Researcher: The target is PTS glucose transporter subunit IIA from Ancrocorticia populi: MRNPPAREILNLGVFQSGEVMALTDKNNDPQAGEPANTIEVASPLAGKVIPLAEIPDGDFSSGGLGAGVGIDPTSRTVVAPDDGEVLLAFPTGHGVGLRLDSGVELLIHVGIDTINMQGKGFTIAVAQGERVSAGQTLITFDTQAIVGAGFSPITPITITNQAQFVGVEQAAAGEVAQGEGLLRVTPRA

The starting binder is: EEIDIRKAVLLLKKFGIDITEDEIKKMFKKTKTKSEYDYENKNGYKYILIFEKDPDGIHKLLIEIK

A model of the two together, with the target as the first chain:
Amino acid sequence: MRNPPAREILNLGVFQSGEVMALTDKNNDPQAGEPANTIEVASPLAGKVIPLAEIPDGDFSSGGLGAGVGIDPTSRTVVAPDDGEVLLAFPTGHGVGLRLDSGVELLIHVGIDTINMQGKGFTIAVAQGERVSAGQTLITFDTQAIVGAGFSPITPITITNQAQFVGVEQAAAGEVAQGEGLLRVTPRA
Amino acid sequence: EEIDIRKAVLLLKKFGIDITEDEIKKMFKKTKTKSEYDYENKNGYKYILIFEKDPDGIHKLLIEIK
Repeated sequence: MRNPPAREILNLGVFQSGEVMALTDKNNDPQAGEPANTIEVASPLAGKVIPLAEIPDGDFSSGGLGAGVGIDPTSRTVVAPDDGEVLLAFPTGHGVGLRLDSGVELLIHVGIDTINMQGKGFTIAVAQGERVSAGQTLITFDTQAIVGAGFSPITPITITNQAQFVGVEQAAAGEVAQGEGLLRVTPRA
Repeated sequence: EEIDIRKAVLLLKKFGIDITEDEIKKMFKKTKTKSEYDYENKNGYKYILIFEKDPDGIHKLLIEIK
């Protein structure tokens, strides 16, 4: 062995689904099973739940970056909803992508157009490839700085690999606490 | 597959990277096993875009933060 690559690499998830091809192309068709138990995705922050269609960013509100919701935050931290791995960590600190151990790939994007803040008001505490535990702080952010710079603090939370699941439902309405069930994901049998 | 490429385009926009579906497809055509390209976004952040083809024909587009 030995030199592992020094670089950490974000997988954007844009390829042919190797899992689907492997399940269907190489072996006998997997037997269709009963619907699996739902996966609950806890909210990574506290605030008012905003329906996906009302997020003030067409790439999110159209569903182009996955099913989910927005949160209008009342807290100043983003925590991991469950045990998982960091798939991407924006160098500006305004967003993070996770692969949760349940198989859900989650994008958490603090605020709208906040890349234009160039890292001001954000501190990211994790790096790509890092394992995280439920409740671990991922991002600390300054809502006043976001609003003061002229941006919305509404934070999209979307499931970027939703095509691998049967459905995604909102599990909370109105206000949600950090760590409270936010989305309910129905896996394929 | 085309749906996955479009999602990558949208996600790259959140990194401040403006690359088209056609450009992504062209880069994969040029790639035998692995290609890497330096990219600087509109805000001066530097990335490496990595195009990989597995022996099984599976395509991967990866981003590395410099």

Modeller: Every structure and binding effect here, however plausible, is computed rather than measured.

Researcher: Take I5->P with L62->E. Binder I5 has no stable contact, while L62 rests on target I9, L10 and N11. Would dropping this mutant mean missing a better binder?

Modeller: No, predicted binding declines. E62 keeps only target I9. Lost nonpolar contact could be responsible, as could proline straining the binder's first helix.

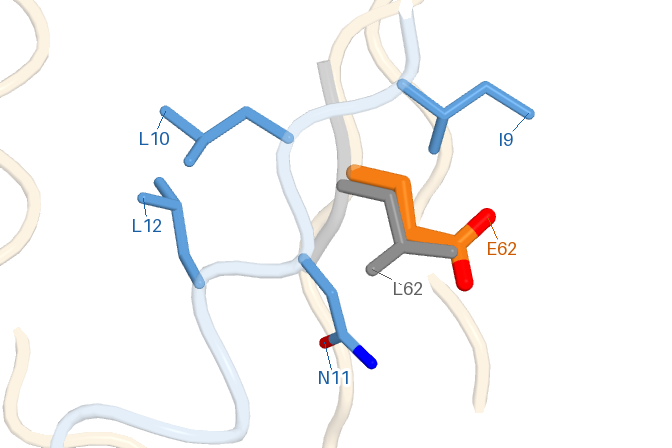
L62->E beside target I9, L10, N11 and L12, with the old side chain gray, the new orange and target residues blue. Throughout, dashed lines are the polar contacts of just the one model drawn; only those that persist from model to model count as bonds in the text.

Researcher: Should K14->W with L61->Y bind worse than the running best? Binder K14 forms salt bridges with target D57 and D59 and touches F60, L65, F90 and H109. Binder L61 lies against target L12, backbones hydrogen-bonded.

Modeller: Yes, far worse in prediction, with no reliable placement. Tryptophan cannot pair with those aspartates, a plausible cause, though the larger tyrosine may contribute.

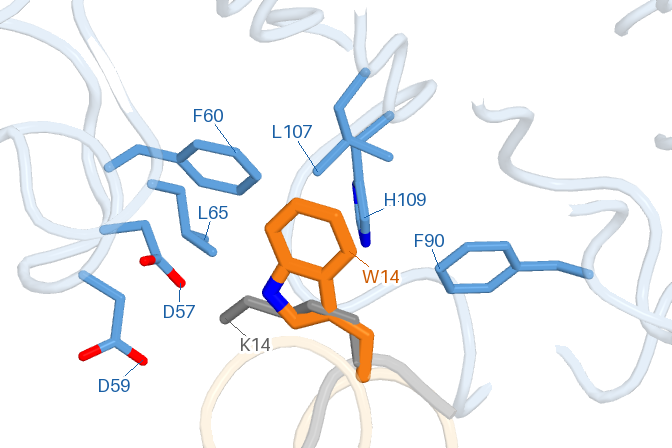
K14->W with target D57, D59, F60, L65, F90, L107 and H109.

Researcher: Explain what S35->A and E52->I do. Neither original residue touches the target steadily.

Modeller: They enhance predicted binding, and this becomes the running best. Neither new residue makes steady contact either, so the interface doesn't explain the gain.

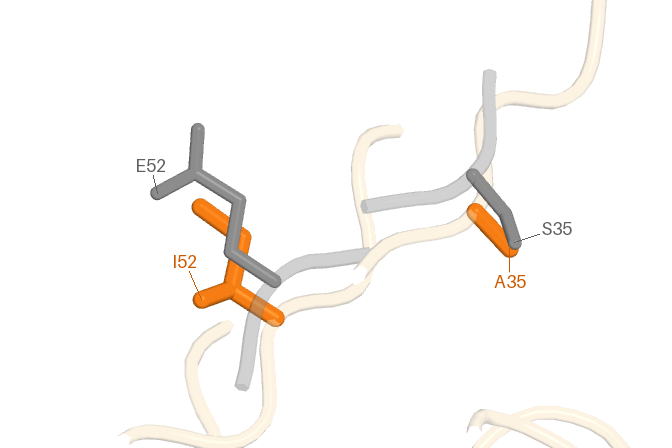
S35->A and E52->I, with no target residue close enough to draw.

Researcher: Can H59->L, L62->F and I65->V be regarded as beneficial? Binder H59 shares a backbone hydrogen bond with target F15, L62 contacts target I9 and N11, and I65 meets target P91.

Modeller: No, they are predicted to be detrimental. The binder shifts: L59 loses contact, F62 meets target E8 and I9, and V65 retains target P91. The binder's third strand may fit less well.

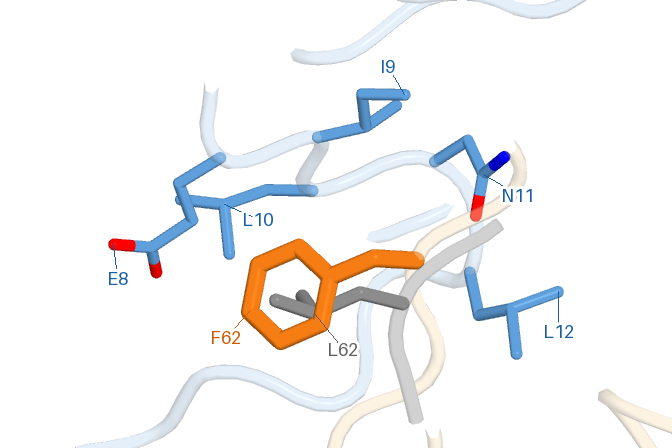
L62->F near target E8, I9, L10, N11 and L12.

Researcher: Briefly, D18->N with K60->G? Binder D18 has no lasting contact, and K60 grazes target F15.

Modeller: Predicted binding is impaired. G60 grazes target L12, binder L62 loses its contacts, and binder E64 loses its salt bridge to target R7. Flexible glycine may loosen the strand.

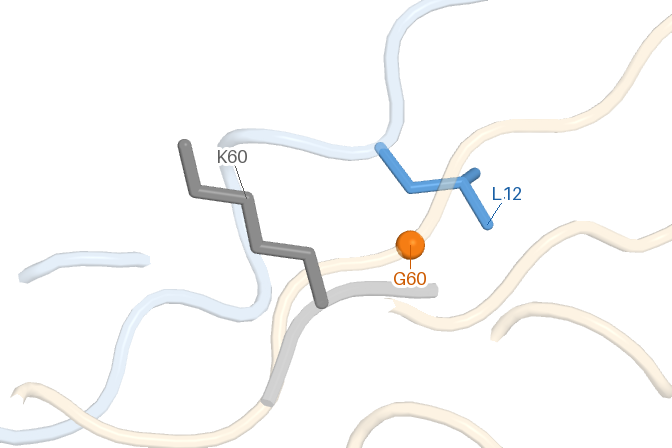
K60->G near target L12, with the old binder overlaid on the new pose.

Researcher: Do I48->Y, I63->V and I65->A improve affinity? Binder I48 has no stable contact, I63 brushes target E8, I9, L10 and Q128, and I65 rests on target P91.

Modeller: No, predicted affinity drops. Y48 adds no steady contact and V63 settles against target L10, but A65 only skims target E8. Alanine may be too short to cover target P91.

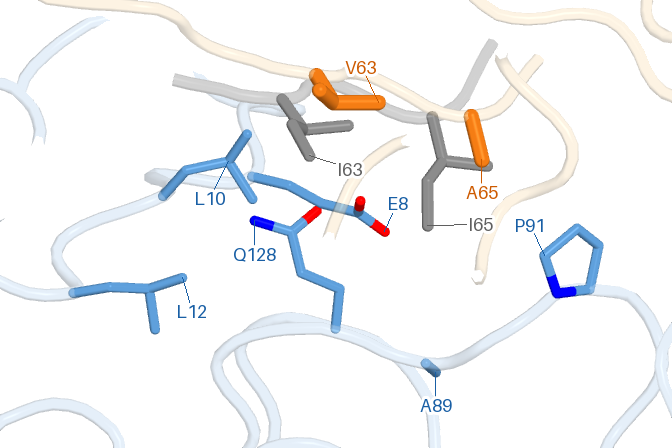
I63->V and I65->A with target E8, L10, L12, A89, P91 and Q128.

Researcher: Would I miss a better binder by dropping I5->L with I58->T? Binder I5 grazes target F15, and I58 sits against it.

Modeller: No, binding is expected to decline. L5 now leans on target F15, while T58 moves to target V14. Smaller, polar threonine may suit this nonpolar patch less well.

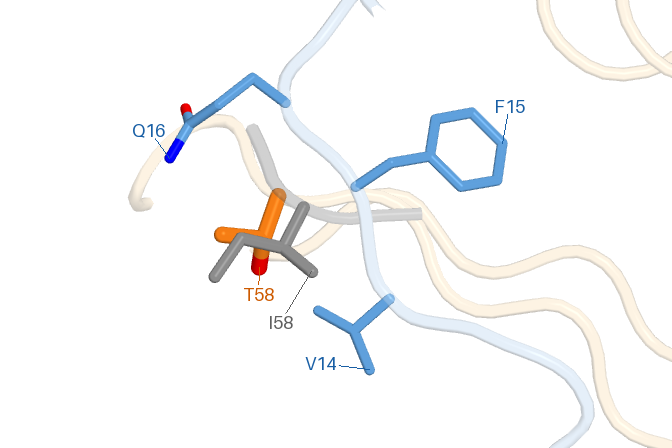
I58->T beside target V14, F15 and Q16.

Researcher: Should I3->V, L62->K and E64->D bind worse? Binder I3 touches target F15 and Q16, and L62 target I9 and N11. Binder E64 contacts target E8 and salt-bridges to R7.

Modeller: Yes, the prediction is far worse, and no trustworthy pose emerges. Shorter side chains and a new charge may weaken several contacts together.

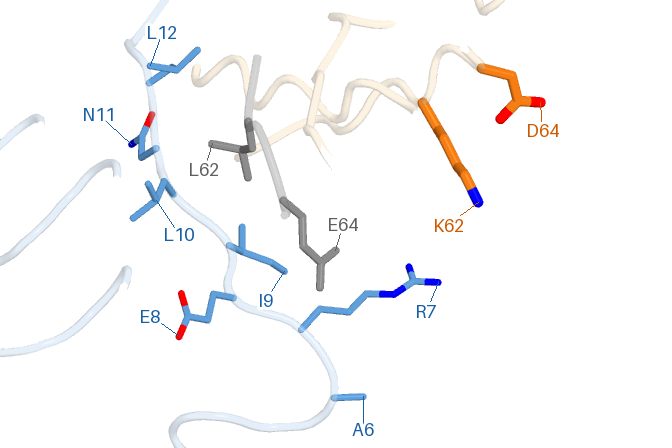
L62->K and E64->D, overlaid on the earlier pose, with target A6 through L12.

Researcher: What do E2->N, F15->I and D38->I do? Binder F15 lies against target L88, F90 and P91; the others lack steady contacts.

Modeller: They greatly enhance predicted binding, giving the new running best. I15 touches only target F90, while N2 and I38 make no steady contact. The binder shifts, losing its salt bridge to target R7. Its K42 now meets target I115 and hydrogen-bonds to N116, and its I65 hydrogen-bonds through backbone to target Q128. The smaller residue at 15 may permit this seating, but no swap is isolated.

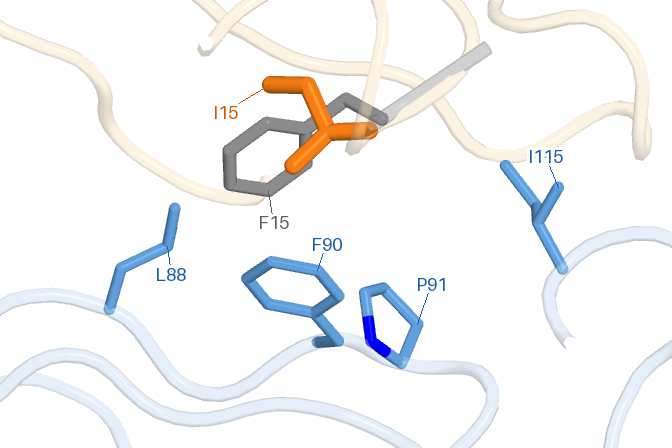
F15->I with target L88, F90, P91 and I115.

Researcher: Are E1->F, A8->F and E64->N beneficial? Binder E1 has no stable contact, A8 skims target L10, and E64 skims target Q128.

Modeller: No, they look highly detrimental in the model. F1 reaches target L87 and L88, N64 meets target P91, and F8 holds nothing steadily. The binder shifts, its K7 and I63 losing hydrogen bonds to target T160 and Q128. The added bulk may displace it.

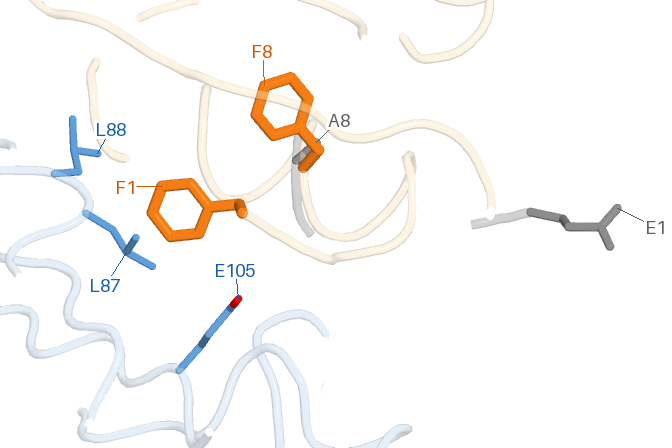
E1->F and A8->F with target L87, L88 and E105, the old binder overlaid on the new pose.

Researcher: Briefly, K7->Q with L62->E? Binder K7 touches target T160 and hydrogen-bonds to its backbone; L62 now lacks steady contact.

Modeller: Essentially no predicted effect, despite a shift. Q7 keeps that bond and touches target L65, while E62 brushes target N11. Position 62 seems more tolerant in this seating.

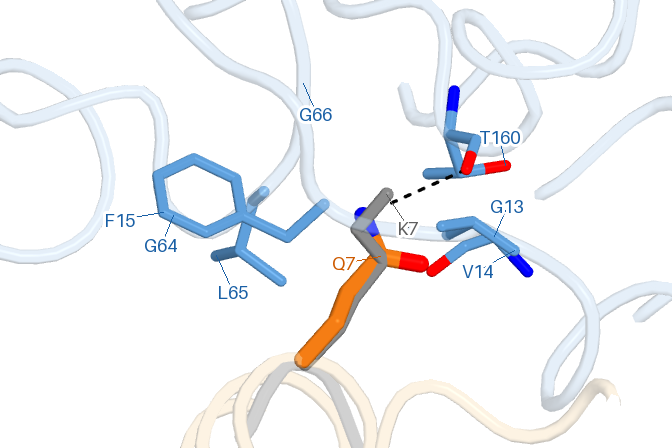
K7->Q with target G13, V14, F15, G64, L65, G66 and T160.

Researcher: Does K7->Q with Y47->F improve affinity? Binder K7 bonds to target T160, and Y47 rests on target P91.

Modeller: No, computed affinity is steady. Q7 again keeps the bond and adds target L65, and F47 still covers target P91. The lysine's charge and tyrosine's hydroxyl both appear dispensable.

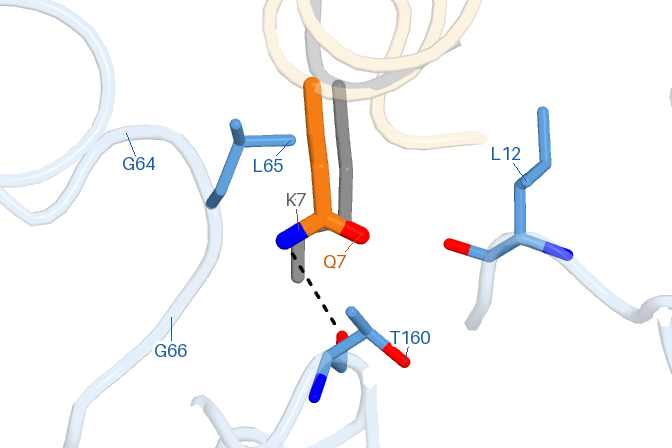
K7->Q with target L12, G64, L65, G66 and T160.

Researcher: Would dropping K7->M with N41->V cost me a better binder? Binder K7 has that bond to target T160, and N41 grazes target I115.

Modeller: No, predicted binding falls sharply. M7 touches target L65 and T160 without the hydrogen bond. V41 loses contact, and binder K42 releases target I115 and N116. Unlike glutamine, methionine has no side-chain donor, which may matter, but the losses around V41 could matter as much.

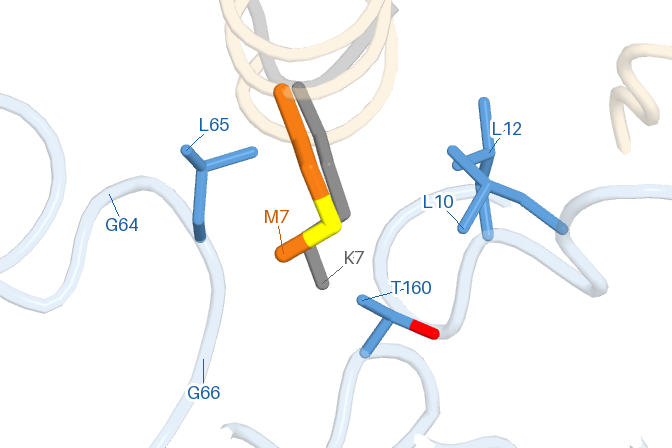
K7->M with target L10, L12, G64, L65, G66 and T160.

Researcher: Should N43->F, L62->K and E64->K bind worse? Binder N43 brushes target T92, I115 and Q118, L62 holds nothing steadily, and E64 skims target Q128.

Modeller: No, about the same is predicted. The binder shifts, and F43 lies against target I115, N116 and Q118 while binder K42 leaves I115, perhaps an even trade. K62 and K64 only graze target L10 and Q128, which may explain why their charges are tolerated.

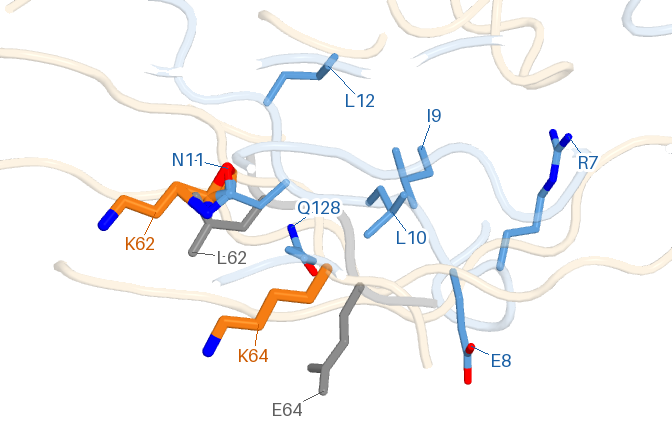
L62->K and E64->K with target R7 through L12 and Q128.

Researcher: Explain the effect of E36->A with I65->V. Binder E36 lacks stable contact; I65 covers target L88, A89 and P91 and hydrogen-bonds to Q128.

Modeller: Predicted binding is about unchanged. The pose shifts and A36 brushes target R2. V65 keeps target P91 and the backbone bond to Q128, which apparently suffice.

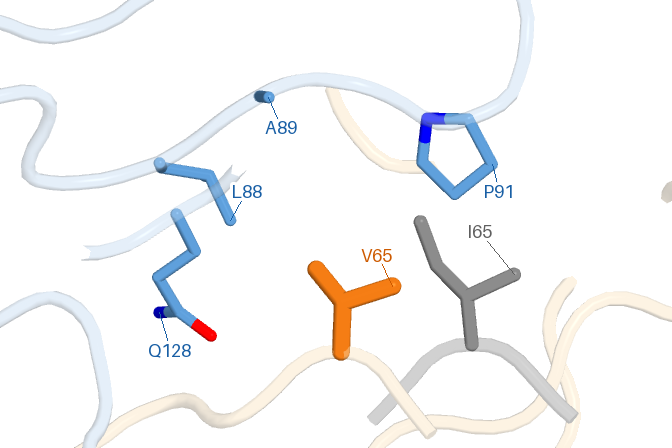
I65->V with target L88, A89, P91 and Q128.

Researcher: Can D4->E, I15->V and I63->D count as beneficial? Binder D4 grazes target L12, I15 touches target F90, and the I63 backbone bonds to target Q128.

Modeller: No, they are predicted to be very detrimental, and the binder sits differently. E4 skims target V14 and F15, V15 retains target F90, and D63 loses contact. Aspartate, poorly suited to strands, may disrupt this edge.

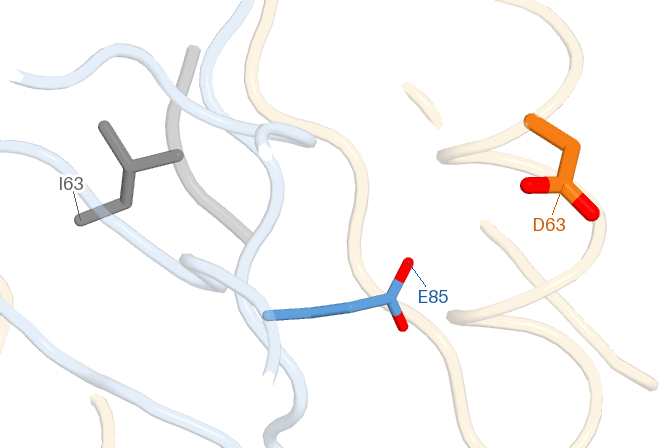
I63->D near target E85, with the old binder overlaid on the new pose.

Researcher: Do L10->E, K42->I and I58->Y improve affinity? Binder L10 lies against target D59, G64 and L65, K42 holds target I115 and N116, and I58 has no steady contact.

Modeller: No, predicted affinity drops steeply, leaving no dependable pose. Glutamate could repel target D59, and isoleucine's side chain cannot hydrogen-bond to target N116, but the three effects can't be separated.

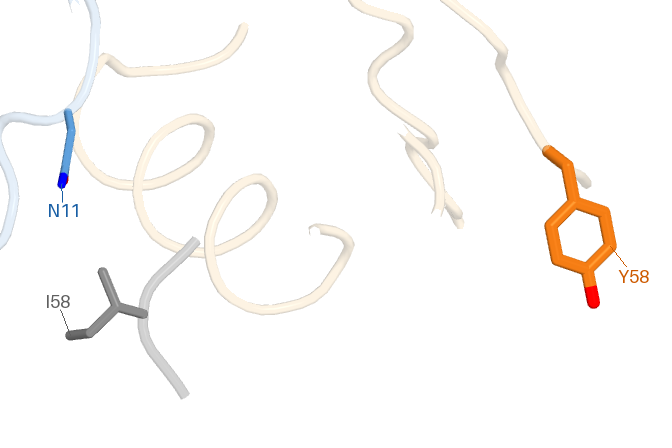
I58->Y near target N11, overlaid on the earlier pose.

Researcher: Which design is best overall?

Modeller: The one carrying E2->N, F15->I, S35->A, D38->I and E52->I, predicted to bind far better than the start, with a confidently modelled interface: ENIDIRKAVLLLKKIGIDITEDEIKKMFKKTKTKAEYIYENKNGYKYILIFIKDPDGIHKLLIEIK

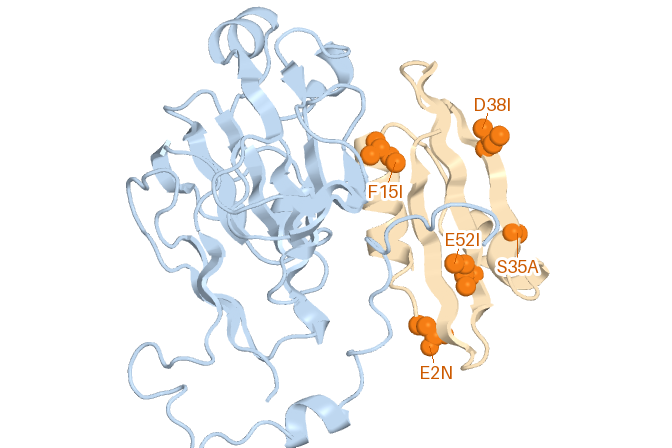
The final complex, target pale blue and binder pale orange, with side chains changed from the start as orange spheres.

Researcher: What does this target want from a binder?

Modeller: The predictions favor binder lysines at 13 and 14 facing target D59, with K14 also pairing with D57. They favor leucines at binder 10 and 11, against target L65 and L107 respectively, and isoleucine at 15 against target F90. Binder 7 suits a hydrogen-bond donor, lysine or glutamine, for the target T160 backbone.

Around target P91, they favor aromatic rings at binder 45 and 47 and isoleucine or valine at 65. Keep the backbone bonds from binder 63 and 65 to target Q128, and K42 reaching target N116. Binder 62 and 64 tolerate charge in this seating.

Though the evidence comes from combined swaps, the predictions argue against acids at binder 10 or 63, tryptophan at 14, methionine at 7, phenylalanines at 1 and 8, glycine at 60 and alanine at 65.